Mutating a nanobody against a VapC family toxin

The target is a bacterial VapC family toxin from a type II toxin-antitoxin system.

Target sequence: MKGHAGDAPSRGYLLDTNVVSEARKPRPHPSVQEFLISVSDSHTYISVLTIGELRKGISKLGADPRAHDISLWVDGLIEQYADNILGVDSGIATLWGQLSADRSRPMTDTLLAATAIHHQLTFVTRNIADFRGLSIRIVNPWESIREPG

Starting nanobody, numbered sequentially rather than by an antibody scheme: QVQLVESGGGLVQAGDSLRLSCAASGRTLRKRAMGWFRQALGKEREFVAVIGYSGLLTYYTDSVKGRFTISRDNAKNTVYLQMNSLKPEDTAVYYCARARNRLFLFGRQESSYGYWGQGTQVTVSS

Computed backbone of the complex, before any changes:
């Protein structure tokens, strides 16, 4: 993966919510699993925004029995990733403002992109199209060239 | 480098109990899920149980559910498998394993695990 800042190496990966949700499955998509095996644990990160999205999803389940089990899973994720959960600071907010100036885009998507740029991370997501037009390092782990089809 | 050493196997009678231990040497278990697998003679290695780092989340293969209990003591870098009401079909080499990635909280496939012990034999006679 080449960086947009002239070959500076990526410092790791920022995982979008859909990647984290895929890893929860008993049988994750083979290409996603291979990607997660290939990367260093100490260099994978998640955003506080992902925690929020997962909790929002749990809240939308209401009285569904699955909400309790998924909530326990999110608690475990926070505990295991504690050192690698990234917040939004003024540097990220500055980048968010710059990236938002000339195009309407969901705030969450733009904040995730700003987080990746600020920390020199490659953004990992199934939804590359949602980030079209942003100058970020981005990969879709569902589209692995080492395991076609 | 993590080295995992299983102990506690042996020859027992049907209905007996055994407690397997899996100790990490050289390094901590880190914040990773830990699993037990087993391999009977002439068969593929199969998932038995997994426990998350906090100990709150566990899963068991159906054939051991209610009879086996996985637990962990992070202060001792040790994972346990309490096996009650043993049956001849539980005869196997039991392996302890550590997950490759912190996201693999509930991996039931061998590919989710990157470090393996050498195994301990459990033999259950009728």

Every structure here, and every gain, loss or lack of change, is computed rather than measured.

What happens when the starting nanobody, our first reference, takes L57→I, N101→Q, S111→D and S112→N?

Prediction: The mutant ranks about level with the reference, which stays. Binder Q101 preserves the hydrogen bond to the backbone of target L36, adds another to that of V39 and rests against D41. Binder S54 also gains a hydrogen bond to target E79. In exchange, positions 111 and 112 give up their hydrogen bonds to target Q33, position 57 loosens from target L72 and W73, and binder K31 comes off target Q80. The gains and losses may simply cancel.

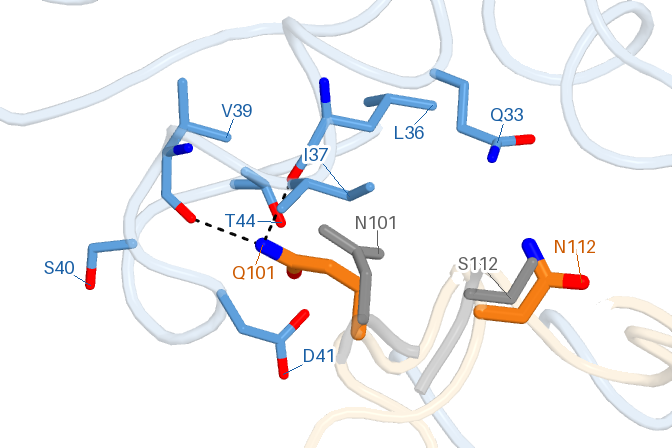
N101→Q and S112→N near target Q33, L36, V39 and D41, with old side chains gray, new ones orange and target residues blue. Dashes in these pictures mark polar contacts in a single prediction; the text counts only contacts that most of the models share.

How does Q109→Y, in CDR3, affect binding on its own?

Prediction: It is expected to hurt, and is dropped. Binder Q109 only grazes target P26, R27 and Q33, and the tyrosine mutant cannot be placed reliably on the target. A bulky ring may be awkward beside this target loop, but such light contacts do not establish a cause.

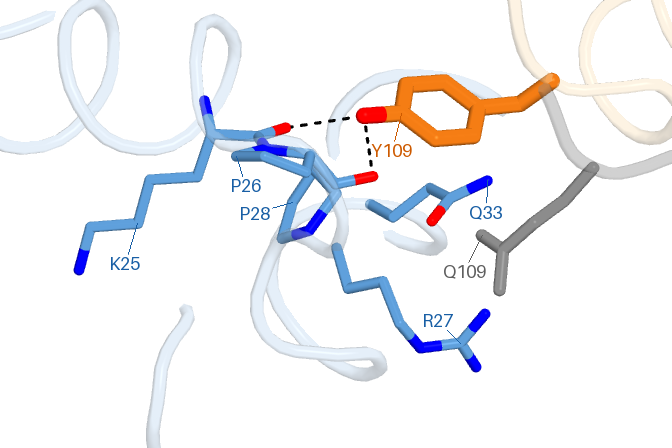
Q109→Y beside target P26, R27 and Q33.

What follows from R32→D, Y53→Q, N101→V and R102→V, spread over all three CDRs?

Prediction: This mutant is predicted to bind far more weakly, so the reference stands. In the reference, binder R32 and R102 form salt bridges with target D41. Binder R102 also hydrogen bonds with target D41 and Q80, binder Y53 lies against target E79 and Q80, and binder N101 bonds to the backbone of target L36. The mutant has no dependable pose. Removing positive charges and placing an acid near target D41 is a plausible cause, though no single mutation can be blamed.

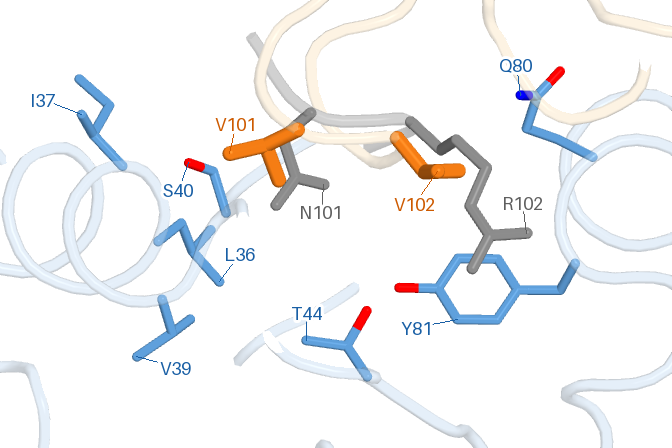
R102→V and N101→V with target L36, T44, Q80 and Y81.

Where does a mutant with G52→P, L57→I, N101→L and L105→D rank?

Prediction: It ranks about the same and is not adopted. Binder L101 trades a hydrogen bond for packing against target L36 and D41, while D105 only skims target W73 and Q80, where leucine sat snugly. In CDR2, P52 loses a faint contact with target Q80, and I57 moves from target L72 and W73 to D69. Binder K31 and R108 gain backbone hydrogen bonds to target Q80 and P26, respectively. These gains may mask a cost of putting a charge beside the target's tryptophan.

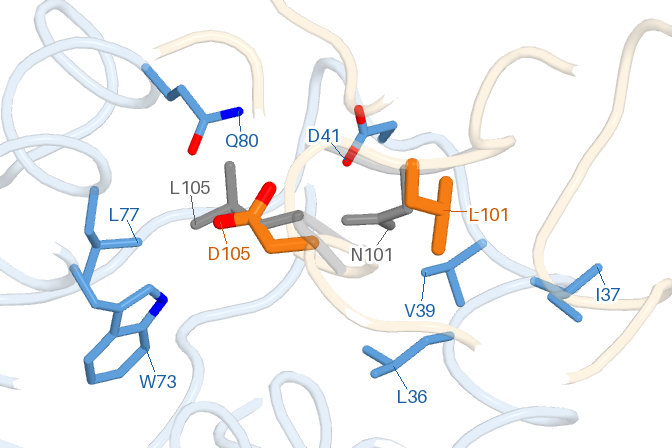
N101→L and L105→D with target L36, D41, W73 and Q80.

What do R32→K, S54→Y, L103→W and L105→S do together?

Prediction: They are predicted to impair binding severely, and none is kept. In the reference, binder L103 nestles against target A23, L36 and Y81, and binder L105 against target W73 and Q80. Binder R32 pairs with target D41, while S54 just reaches target E79. No trustworthy pose emerges for the mutant. Tryptophan may be too large for the space at 103, and serine offers little nonpolar surface at 105, but the effects cannot be separated.

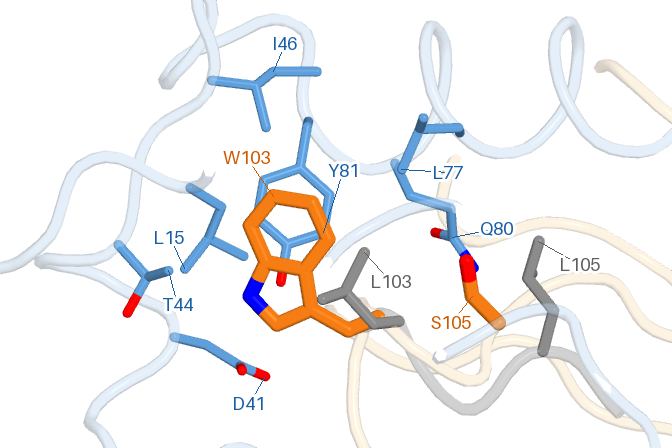
L103→W and L105→S among target L15, L77, Q80 and Y81.

How does CDR3 respond to R100→A, N101→F, L105→I and S112→Q?

Prediction: The set is predicted to strengthen binding, and this mutant becomes the reference. Binder F101 replaces a hydrogen bond with ring packing against target L36 and T44. Binder I105 holds on to target W73 and Q80 and adds G76 and L77 along the same helix. Binder A100 still meets target I37, whereas Q112 loses the hydrogen bond to target Q33. Elsewhere, binder S54 gains a hydrogen bond to target E79, and binder R102 loses its salt bridge to target D41. Broader nonpolar packing may outweigh the losses, but the credit belongs to the group.

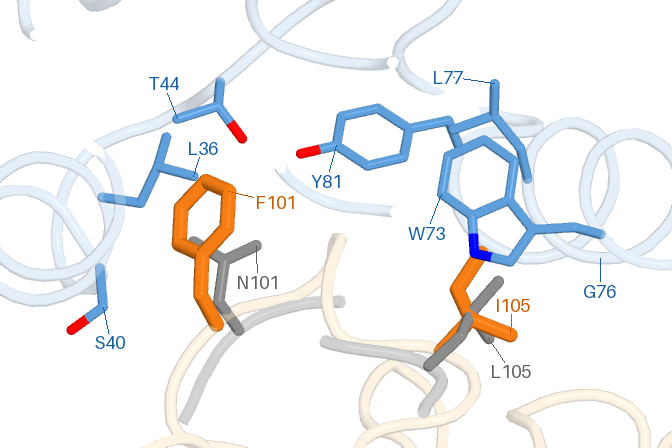
N101→F and L105→I with target L36, T44, W73, G76 and L77.

What is the effect of L103→N alone?

Prediction: The mutant ranks lower, so leucine stays. Binder L103 sits in a largely hydrophobic pocket formed by target L15, V20, A23 and Y81. Asparagine still touches target A23 and Y81, and even hydrogen bonds to Y81, but no longer reaches L15 or V20. The new bond apparently does not repay the lost packing and the cost of burying a polar group.

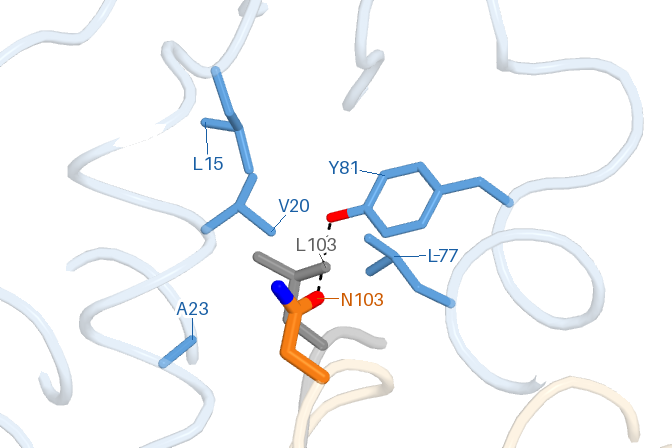
L103→N among target L15, V20, A23 and Y81.

Does shortening a side chain with I105→V matter?

Prediction: Little change is expected, and isoleucine is retained. Binder I105 spans target W73, G76, L77 and Q80, while valine packs only against W73. The wider contact along this helix therefore seems to add little by itself.

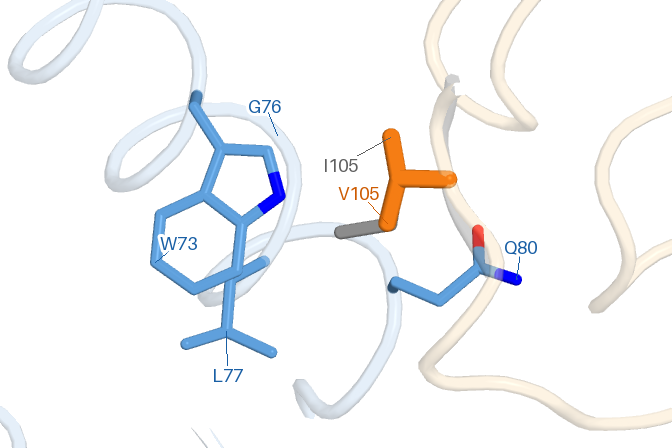
I105→V beside target W73, G76, L77 and Q80.

What about a longer, more flexible side chain, I105→M?

Prediction: This mutant ranks alongside the reference and does not replace it. Methionine covers the same target residues as isoleucine: W73, G76, L77 and Q80. Taken with valine, it suggests that this surface accepts several nonpolar shapes.

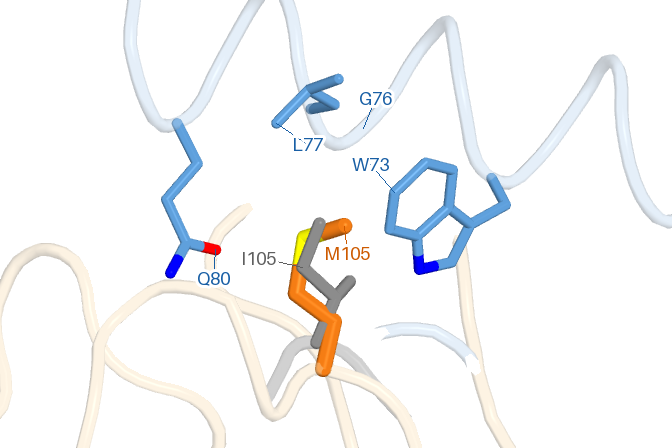
I105→M beside target W73, G76, L77 and Q80.

How does the combination L57→P, R102→L, L103→N and I105→V fare?

Prediction: It ranks far lower and is set aside. In the reference, binder R102 hydrogen bonds with target Q80 and leans on Y81, L103 fills the pocket, I105 covers the neighbouring helix, and L57 makes only glancing contact near target L72. The mutant's placement is too uncertain to give new contacts. Since L103→N alone ranks lower and I105→V alone is neutral, the further drop may come from losing the arginine, from proline constraining CDR2, or from the combination.

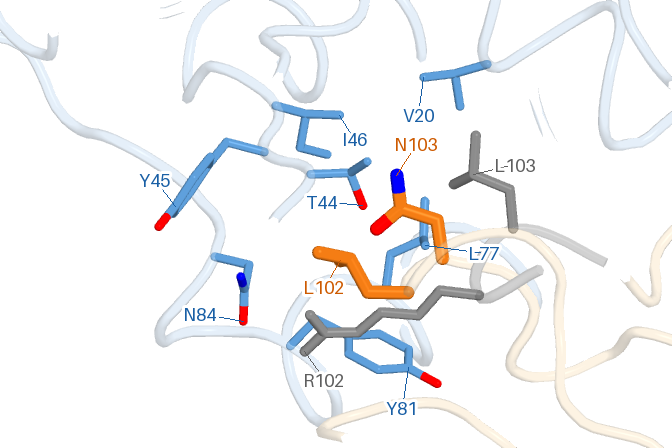
R102→L and L103→N with target V20, T44, L77 and Y81.

What does adding a hydroxyl in CDR1 with A33→S do?

Prediction: It is expected to help, and the mutant is the new reference. Both alanine and serine only brush target Q80, so the contacts do not explain the gain.

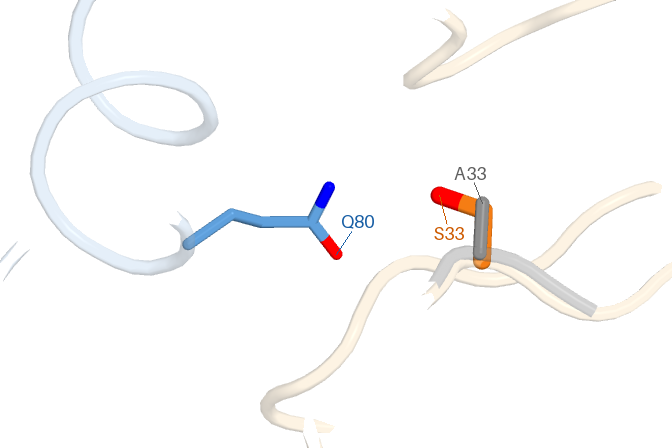
A33→S next to target Q80.

What comes of K31→R, R102→V, L103→H and R108→I?

Prediction: Together they are predicted to weaken binding, and the reference is unchanged. Binder K31 and R102 both form salt bridges with target D83 in the reference, and both bridges disappear. Binder R31 instead bonds to the backbone of target E79. Binder V102 keeps its own backbone hydrogen bond to target Q80 but cannot make arginine's side-chain bond. Binder H103 bonds to target Y81 and gains L77 while losing L15, and I108 makes only faint contact with target R27, where arginine had none that lasted. Lost charge pairing and a more polar pocket residue are both likely contributors.

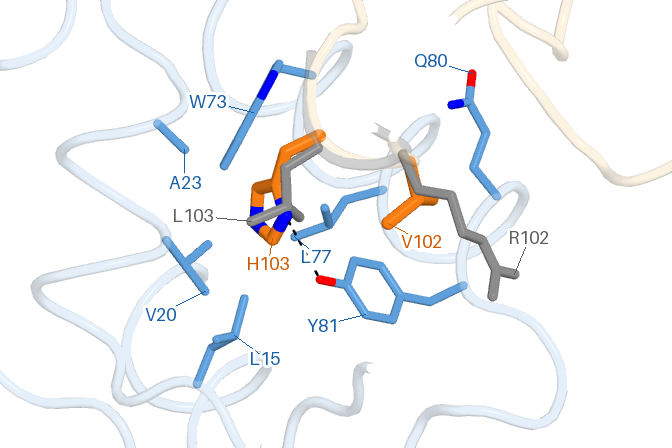
L103→H and R102→V with target L15, V20, L77, Q80 and Y81.

How do L57→N, F101→H, F106→T and Q109→E change the picture?

Prediction: The mutant is predicted to bind more tightly and takes over as the reference. Binder N57 hydrogen bonds to the backbone of target L72, which leucine only grazed. Binder E109 exchanges a hydrogen bond to the backbone of target P26 for a salt bridge with R27. Binder H101 stays against target L36 and T44, swapping L15 and S40 for D41, and binder R32 and R102 regain polar links to target D41. Among the losses, binder T106 gives up most of its contact with target W73, and S54 its hydrogen bond to target E79. Better polar matching around the pocket may explain the net gain, though no mutation is tested alone.

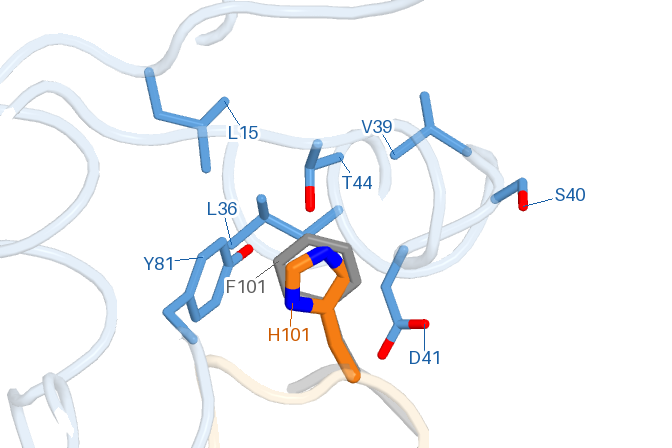
F101→H with target L15, L36, D41 and T44.

What results from G52→S, Y53→W, H101→E and F104→L?

Prediction: These mutations are expected to hurt greatly and are not carried forward. In the reference, binder G52 lies near target Q80, and Y53 both packs and bonds with it. Binder F104 spreads across target A23, Q33, L36 and I37, while H101 touches target D41. The mutant settles into no reliable pose. Glutamate at 101 might repel target D41, and leucine might cover less than the ring at 104, but crowding in CDR2 is also possible.

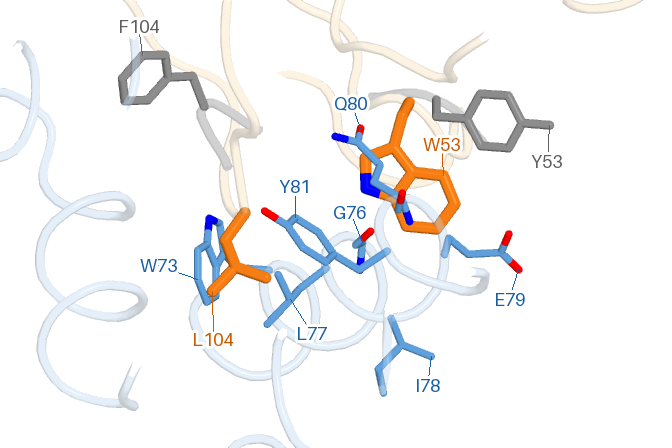
F104→L and Y53→W, laid onto the reference pose, with target W73, E79, Q80 and Y81.

Where do S33→V, L56→I, R102→L and L103→F leave the design?

Prediction: The mutant ranks much lower, and the reference holds. Binder S33 hydrogen bonds to target Q80 in this reference, which valine's side chain cannot do. Binder L102 loses arginine's links to target D41 and Q80 and lies by W73, L77 and Y81. Binder F103 keeps target L15 and V20 but trades A23, L36 and Y81 for W73 and L77. The nanobody shifts, with CDR2 leaving target Q80 and L72 for D69, and position 56, previously free, just reaching target H68. Losing the polar anchors may permit this slide, perhaps encouraged by the larger ring at 103.

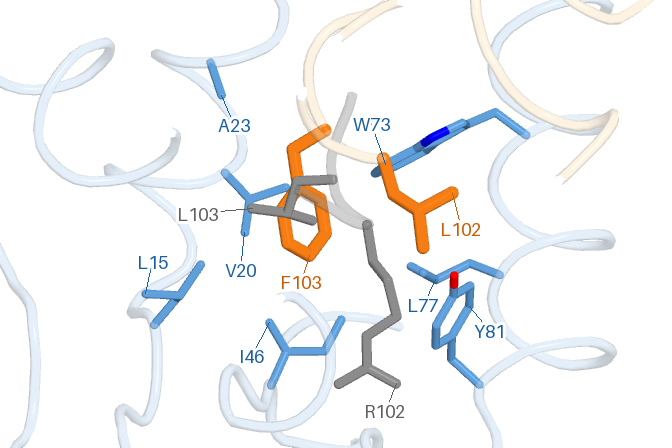
L103→F and R102→L with target L15, V20, W73, L77 and Y81.

The best design overall ranks far higher than the start, and its interface is modelled with confidence. It carries A33→S, L57→N, R100→A, N101→H, L105→I, F106→T, Q109→E and S112→Q.

Final sequence: QVQLVESGGGLVQAGDSLRLSCAASGRTLRKRSMGWFRQALGKEREFVAVIGYSGLNTYYTDSVKGRFTISRDNAKNTVYLQMNSLKPEDTAVYYCARAAHRLFITGREESQYGYWGQGTQVTVSS

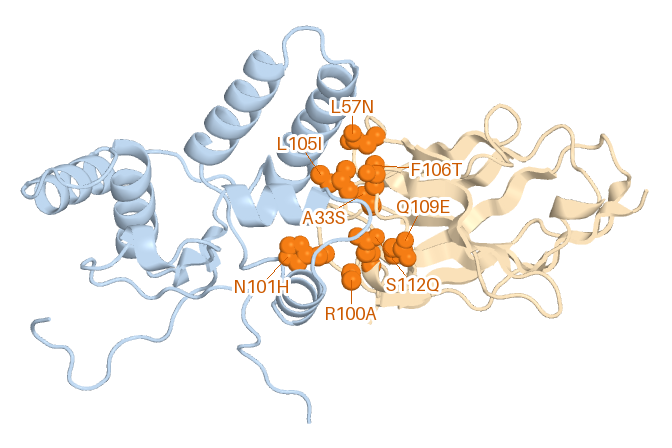
The final complex, with the target pale blue, the binder pale orange and side chains that differ from the start as orange spheres.

The predictions favor a nonpolar CDR3 core surrounded by polar anchors. Binder position 103 does best with leucine in the pocket of target L15, V20, A23 and Y81, beside binder F104 on target L36 and I37. Binder R32 and R102 pair with target D41, and binder S33, Y53 and R102 hydrogen bond with target Q80. Every mutant lacking R102 ranks lower, although each carries other mutations too.

Binder position 105 accepts isoleucine, valine or methionine against target W73. Serine at 33 is favored over alanine on its own, whereas a ring at 101, asparagine at 57 and glutamate at 109, facing target R27, are supported only within groups. The predictions argue against asparagine at 103 and tyrosine at 109 and, less directly, against rings at 103, acids near target D41 and nonpolar replacements for binder R102.